A binder for this site on the DUF86 domain-containing protein faced two kinds of chemistry side by side. The target's helices presented a patch of methionine, leucine, valine and tryptophan, while glutamates and arginines lay around its edges. Nonpolar side chains generally gain from being shielded from water, whereas charged ones pay for burial unless they find a polar partner.

The target sequence was: MRINRYKEKIEYILEALNEIPPEPEKPIEISGTFYNLLTAIEAAMDIAAMLVKDLGKRVEDDYSNIDILAEIGVIDNKLAEMLKMCNGLRNWLVHRYNRIDTRLVLESVEEVRETLTKYIEKVERVLDEIES

The starting design, an 89-residue minibinder, was: RKKKHKKSKGGKSLAKLNIIQYAIEVLDNGMSADAMDDLLAFVEKQADADDIDNAIDATEEVGEEWGYDPADVEEIVDALEVLLDKKEQ

Computed backbone of the complex, before any changes:
């Protein structure tokens, strides 16, 4: 059932965020932080695509899917802006990981955590409405 | 030298990262007009004045650290300062 797929993606996000050490210093901790940020954000984008489809809209690219979620009222405009910035970080991690400013990425962790936590709350509220 | 006005209130790293990413695309694509338009569209649409101000400092720092042409970096910073002034009106 589709609700279980959402719950699996949500659990994956929460586990990835939980595995980020609070103050990464060793190279393996920094690499693990990058990996967990990347995978958490990717799962969040997957949820956006799944919601766009399940709510009767055409699935598009990740940035457009976030805009669609804001348009139909799943998330407010501020959260949509933050999610798009998370996707920008994901793109940087994928395409420019050898040129990334480690300090800036590490400074962004709490902002990503807060954004994805708020997003999960909004997704869960929509899922509850569908089940009822 | 006198570019460090205020510390951020925190929680602005994502906007700064995104602005820097767009600025690097401009620098790596030979100051192309298309890459510059993408940067400025993002900043105008997605960034507030605090985001821009913090990102100007970071763009200058990255430009020096990574060895980009200072004139090219200054051109990008000048364009960002125009948008910053518009946001602060």

All structures and effects on binding described here were predicted by computation, and none was measured in a laboratory.

The binder's first helix supplied most of the starting interface, with further contacts from its third helix and the loop after it. Each mutant was built on and compared with the current lead, initially the starting design. All substitutions were in the binder.

S13H+L14V ranked far lower than the starting design. At the beginning of the first helix, S13 had rested against target E107 and S108, while L14 had nestled among target M85, L89, S108, E111 and V112. The mutant could not be placed reliably on the target. Valine is shorter than leucine and less suited to a helix, so it may have underfilled this pocket, although its effect could not be separated from the histidine's.

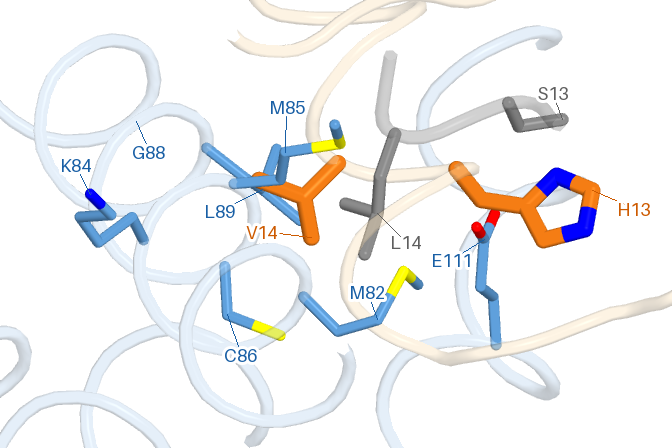
S13H+L14V is laid onto the earlier design's pose near target M85, L89 and E111, with old side chains in gray, new ones in orange and target residues in blue. Here and below, any dashes link polar atoms that lie close in one sampled model; the discussion ignores those that don't recur across predictions.

W66E was predicted to be harmless, ranking about level with the current lead. In the third helix, W66 had lain against target R99, and the glutamate formed a salt bridge with that same arginine. Binder I24 also gained contact with target R96. Arginine offers both a flat surface and a positive charge, so one kind of interaction apparently stood in for the other. The substitution was not carried forward.

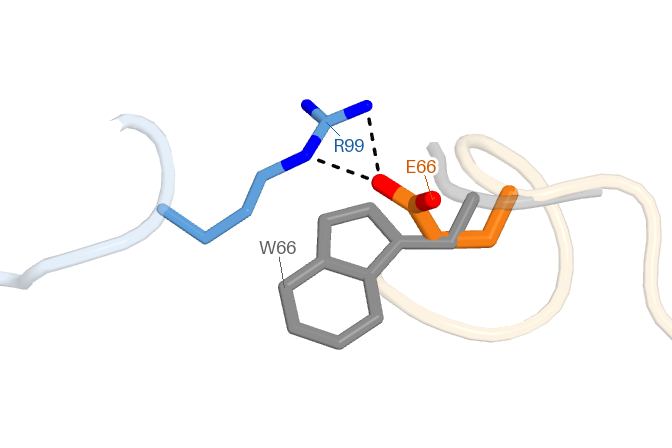
W66E is shown beside target R99, with the old binder laid onto the new pose.

K12H+N18I scored below the current lead. K12, in the loop before the first helix, had only grazed target E111. N18, within the helix, had touched target M85 and hydrogen-bonded to its backbone. Isoleucine has no side-chain group that could make this bond, which was a plausible cost, but the mutant gave no dependable complex and neither substitution was tested alone.

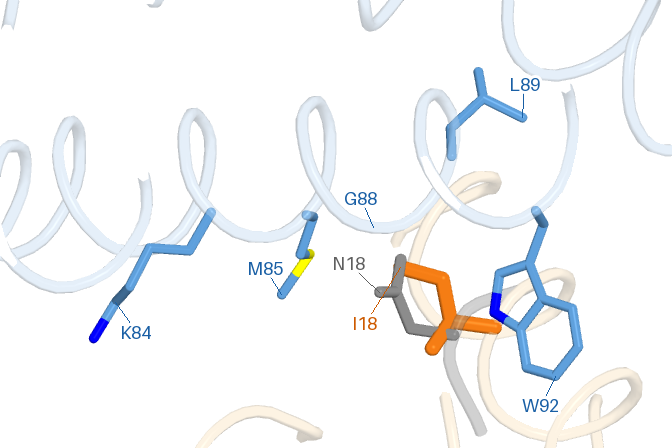
N18I is shown with target K84, M85, G88, L89 and W92.

L17H+Y68D was predicted to be very harmful. L17 had projected from the first helix into a hydrophobic cluster of target W92, L104 and V105, and the loop residue Y68 had hydrogen-bonded to target R99. The new contacts were too uncertain to read. Histidine would bring polar nitrogens into the cluster, and aspartate, despite a charge that suits arginine, has much less reach than tyrosine. Either could have contributed.

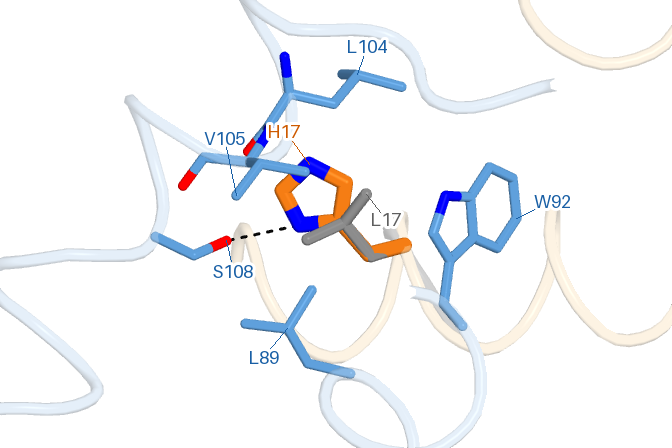
L17H is shown among target L89, W92, L104, V105 and S108.

With E25V+D28N, the design ranked lower. Both original carboxylates, about a turn apart on the first helix, had formed salt bridges with target R96. The pair of substitutions removed both negative charges, and no convincing binding geometry emerged. This suggested that the arginine favored acidic partners, without showing which of the two mattered more.

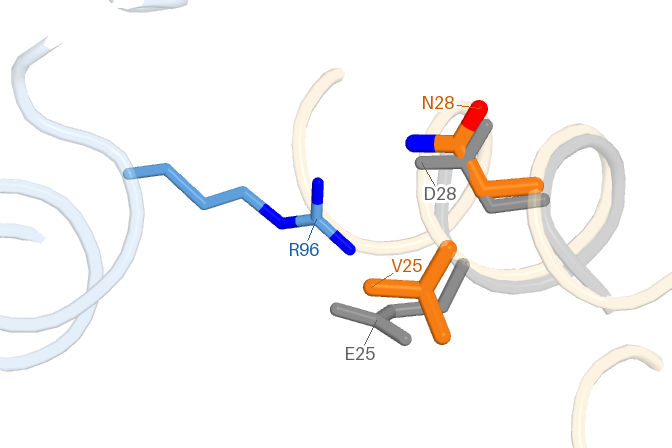
E25V+D28N is laid onto the earlier design's pose next to target R96.

F42I was predicted to be harmful. F42, in the second helix, had made only glancing contact with target M85, and the mutant's position on the target was unresolved. So slight a contact did not explain the loss. The aromatic ring may have supported the packing of the binder's own helices in a way that the smaller, branched isoleucine could not.

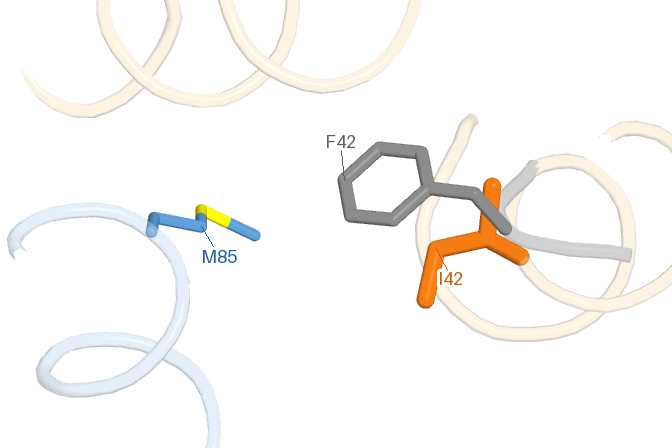
F42I is shown near target M85.

S13K scored far above the starting design and became the current lead. Like the serine, the lysine lay against target E107 and S108 and made a backbone hydrogen bond to E111, but it also packed against E111. Nearby, binder K12 gained contact with target M82 and M85, and binder L17 with target L89, while binder I20 lost contact with target W92.

A long, positively charged side chain plausibly suited a surface flanked by two glutamates, although no salt bridge from K13 appeared in this model. Lysine also tends to favor a helix more than serine does. The gain belonged to this one substitution, but could have come partly through the adjustments of its neighbors.

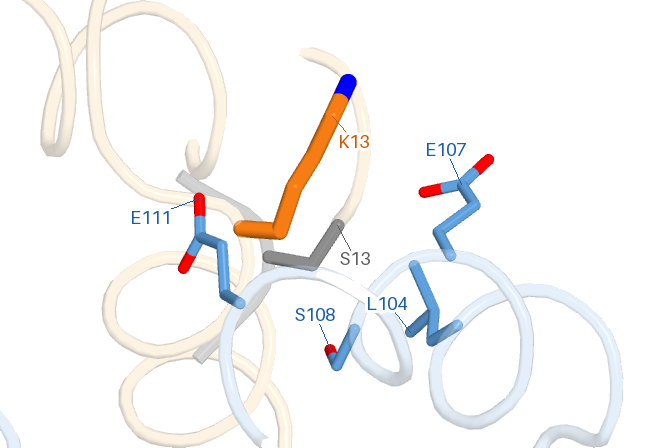
S13K is shown with target L104, E107, S108 and E111.

G11H+E25R, made on the lead that now carried K13, ranked far lower. G11 had been a loop residue at the fringe of target E111, whereas E25 had both leaned on target R96 and formed a salt bridge with it. No trustworthy complex was obtained. Setting one arginine opposite another probably turned attraction into repulsion, though the loss of glycine's flexibility may also have hurt.

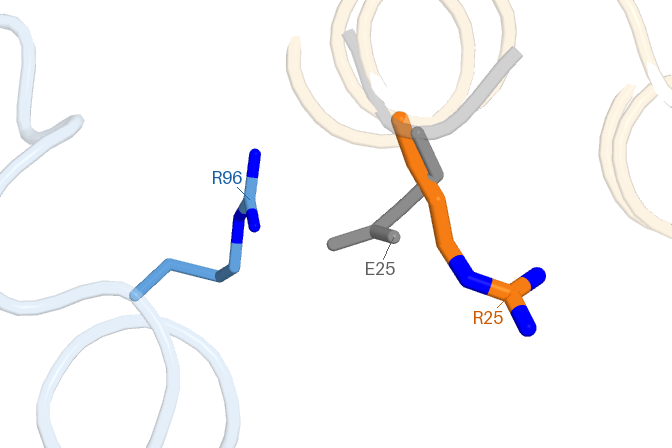
E25R is laid onto the earlier design's pose beside target R96.

L14T was predicted to be strongly harmful. The leucine had occupied the pocket lined by target M85, L89 and V112, and with threonine there the binder had no well-defined placement. Threonine is shorter, branches close to the backbone and carries a hydroxyl, so it probably gave up hydrophobic contact while adding a polar group to a largely nonpolar space. As a lone substitution, it showed that position 14 was sensitive in itself.

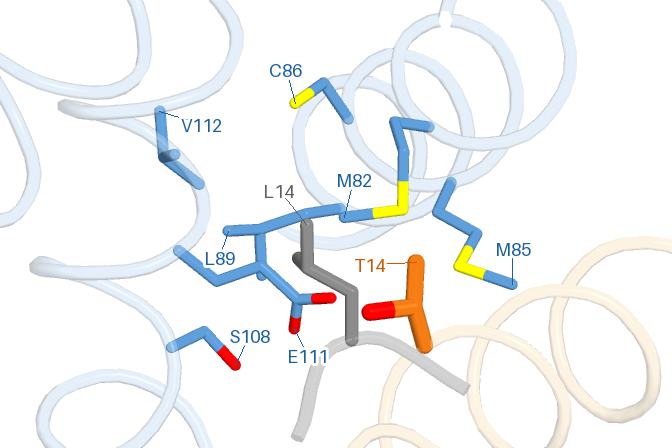
L14T is shown among target M85, L89, S108, E111 and V112.

Q46S left the ranking essentially unchanged and was not kept. From the second helix, Q46 had just brushed target E81, K84 and M85, while the serine made a hydrogen bond to E81. Binder K45 also came close to the like-charged target K84. That repulsion may have offset the new bond, or a hydrogen bond at the rim may have been worth little in competition with water.

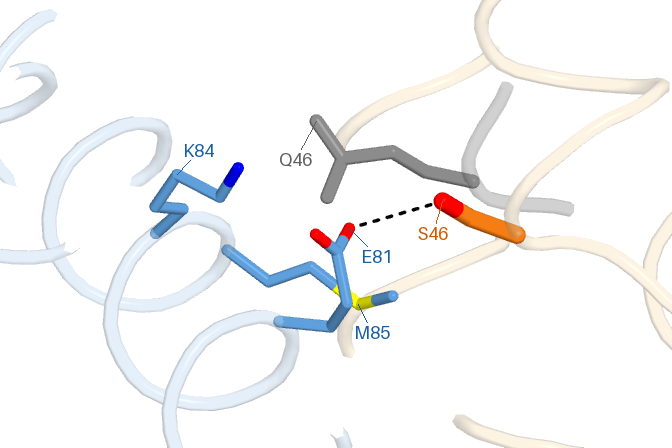
Q46S is shown with target E81, K84 and M85.

L14R scored far below the current lead. Leucine's contacts with target M85, L89 and V112 gave way to an arrangement too uncertain to interpret. Arginine has ample length, and target E111 was nearby, but burying its charge in this pocket was probably too costly. Together with the threonine result, this pointed to a need for nonpolar character as well as reach.

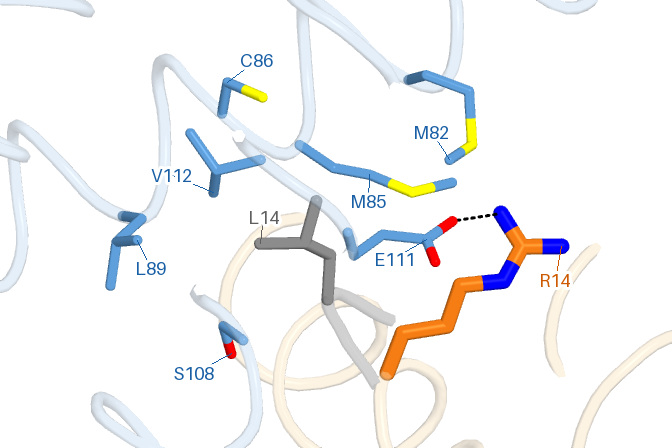
L14R is shown among target M82, M85, L89, E111 and V112.

Q21V ranked about the same as the current lead, which stayed in place. Glutamine at this first-helix position had packed against target W92, and valine did so too. A small hydrophobic side chain apparently served the indole ring about as well as the longer amide had.

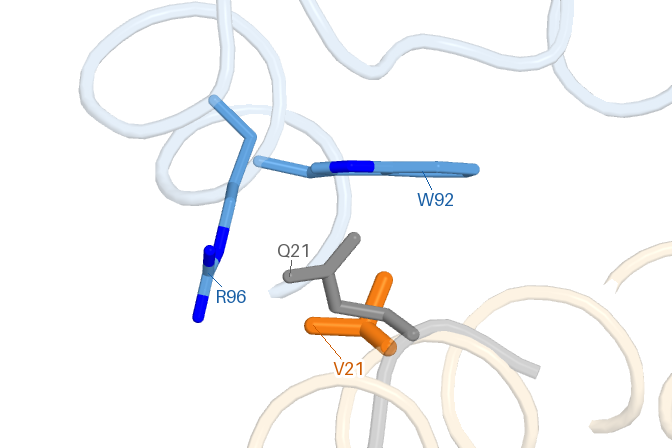
Q21V is shown near target W92 and R96.

Q21L+Q46N ranked lower than the current lead. Leucine at position 21 met target G88 instead of W92, and asparagine at position 46 settled against target M85. Binder K12 gained a backbone hydrogen bond to target E111, K13 a salt bridge to target E107, and K45 a contact with target E81. However, K12 lost its packing on target M82 and M85, and binder A15 also left M85. The lost nonpolar contacts may have outweighed the additions, but neither substitution could be blamed individually.

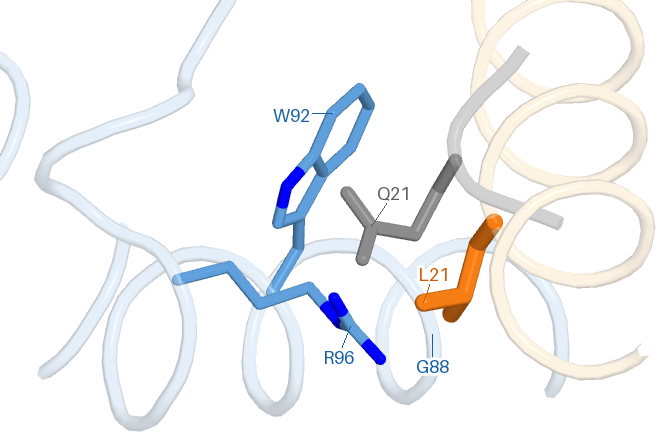
Q21L is shown with target G88, W92 and R96.

For Q46H, the predicted effect was very harmful. Where glutamine had scarcely reached the target, histidine hydrogen-bonded to its E81 and packed against E81 and M85. Binder K12 again exchanged its contacts with target M82 and M85 for a backbone hydrogen bond to E111, and target E107 switched its salt bridge from binder K16 to K13. The ring may have disturbed the neighboring interface, since the smaller serine had bonded to E81 without penalty. The contacts did not readily account for so large a drop.

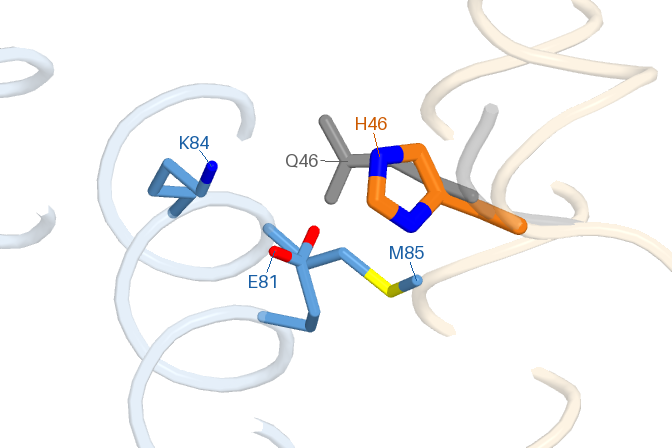
Q46H is shown beside target E81, K84 and M85.

L14K+L17F scored far below the current lead. The two leucines had covered adjoining parts of the hydrophobic patch, L14 around target M85 and V112, and L17 against target L89, W92, L104 and V105. The mutant had no reliable bound structure. Lysine probably posed the same buried-charge problem as arginine at position 14, so the result said little about whether phenylalanine could fit at position 17.

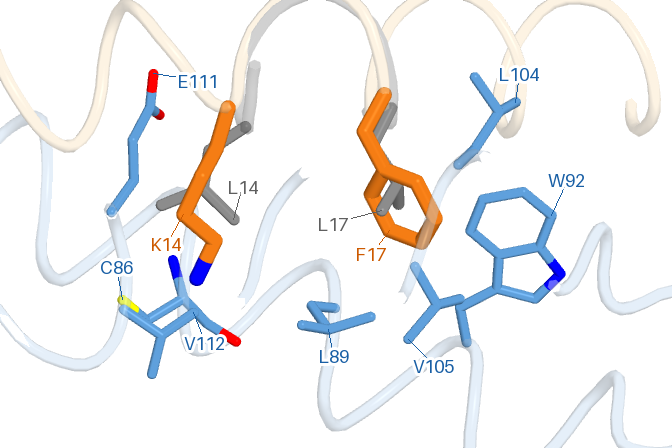
L14K+L17F is laid onto the earlier design's pose among target L89, W92, L104, V105 and V112.

E61Y was predicted to be highly harmful. E61, in the third helix, had formed a salt bridge with target R103, whereas the tyrosine found no lasting partner and the binder shifted on the target. New contacts joined binder K13, I20 and K45 to target E107, W92 and E81, respectively, but binder K12 lost target M82 and M85, and A15 lost M85. The original charge pair may have helped set the orientation of the whole binder, a role that a neutral ring could not take over.

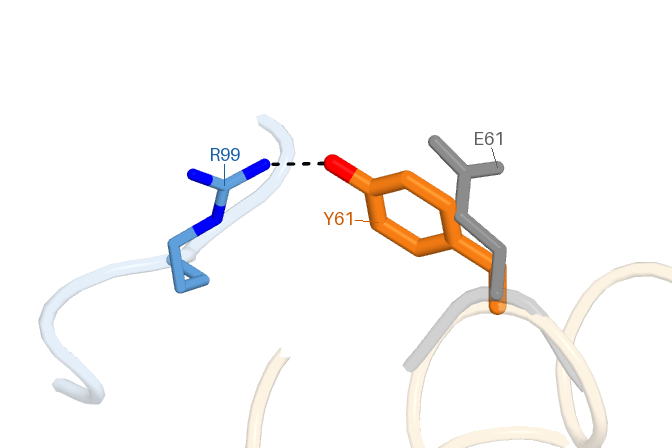
E61Y is shown with target R99, with the old binder laid onto the new pose.

K12S+I20V ranked far higher and became the current lead, with K13 retained. In the loop, lysine's packing against target M82 and M85 was replaced by a hydrogen bond from serine to target E111. In the first helix, valine kept the contact with target L104 that isoleucine had made.

Serine often suits the position just before a helix, and its bond to E111 may have steadied the segment carrying L14. That was the more visible change, but neither substitution was isolated, so the credit went to the pair. The result also showed that K12's methionine contacts, lost in several lower-ranking mutants, were not indispensable.

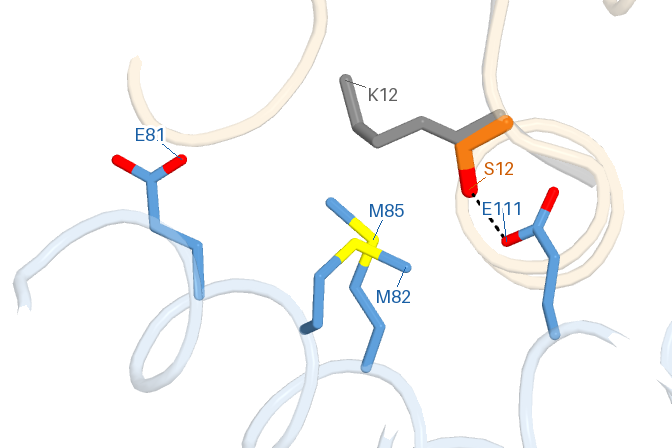
K12S is shown with target E81, M82, M85 and E111.

E65D scored about level with the current lead and was not adopted. Both glutamate and aspartate at this third-helix position formed a salt bridge with target R103. The long, flexible arginine could presumably accommodate a partner shorter by one methylene group.

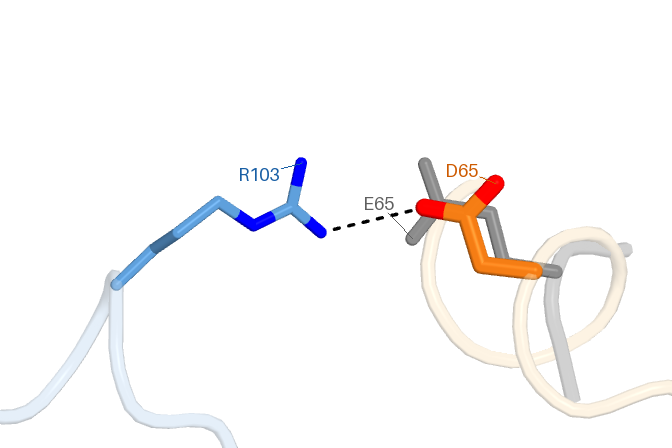
E65D is shown beside target R103.

The best design overall carried K12S+S13K+I20V, ranked far higher than the start and had a confidently predicted interface.

Its sequence was: RKKKHKKSKGGSKLAKLNIVQYAIEVLDNGMSADAMDDLLAFVEKQADADDIDNAIDATEEVGEEWGYDPADVEEIVDALEVLLDKKEQ

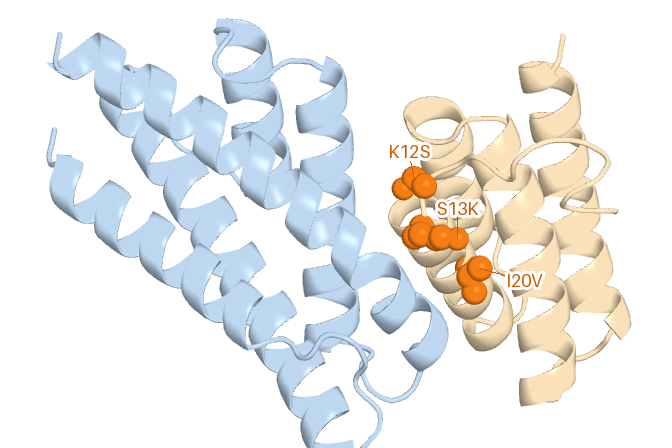
The whole final complex is shown with the target in pale blue, the binder in pale orange and the side chains that differ from the start as orange spheres.

The predictions favored a first helix with a hydrophobic center: L14 in the pocket formed by target M85, L89 and V112, and L17 against target L89, L104 and V105, with A15 and V20 alongside. The evidence was strongest for leucine at position 14, where every mutant with a shorter, polar or charged replacement ranked far lower. At the entrance to that helix, they favored lysine at position 13 between target E107 and E111, and serine at position 12 in combination with V20. Binder N18 offered hydrogen bonds to the target's M85 backbone and W92, while position 21 accepted either glutamine or valine against W92.

Along the target's arginine-rich edge, the predictions favored acidic side chains, with binder E25 and D28 facing R96, and E61 and either acid at position 65 facing R103. Target R99 accepted tryptophan or glutamate at binder position 66. The changes to avoid were polarity or charge in the hydrophobic center and removal or reversal of the acids facing R96 and R103. Even lightly engaged positions called for care, since F42I and Q46H were both predicted to be harmful, and an added hydrogen bond or salt bridge was no guarantee of stronger predicted binding.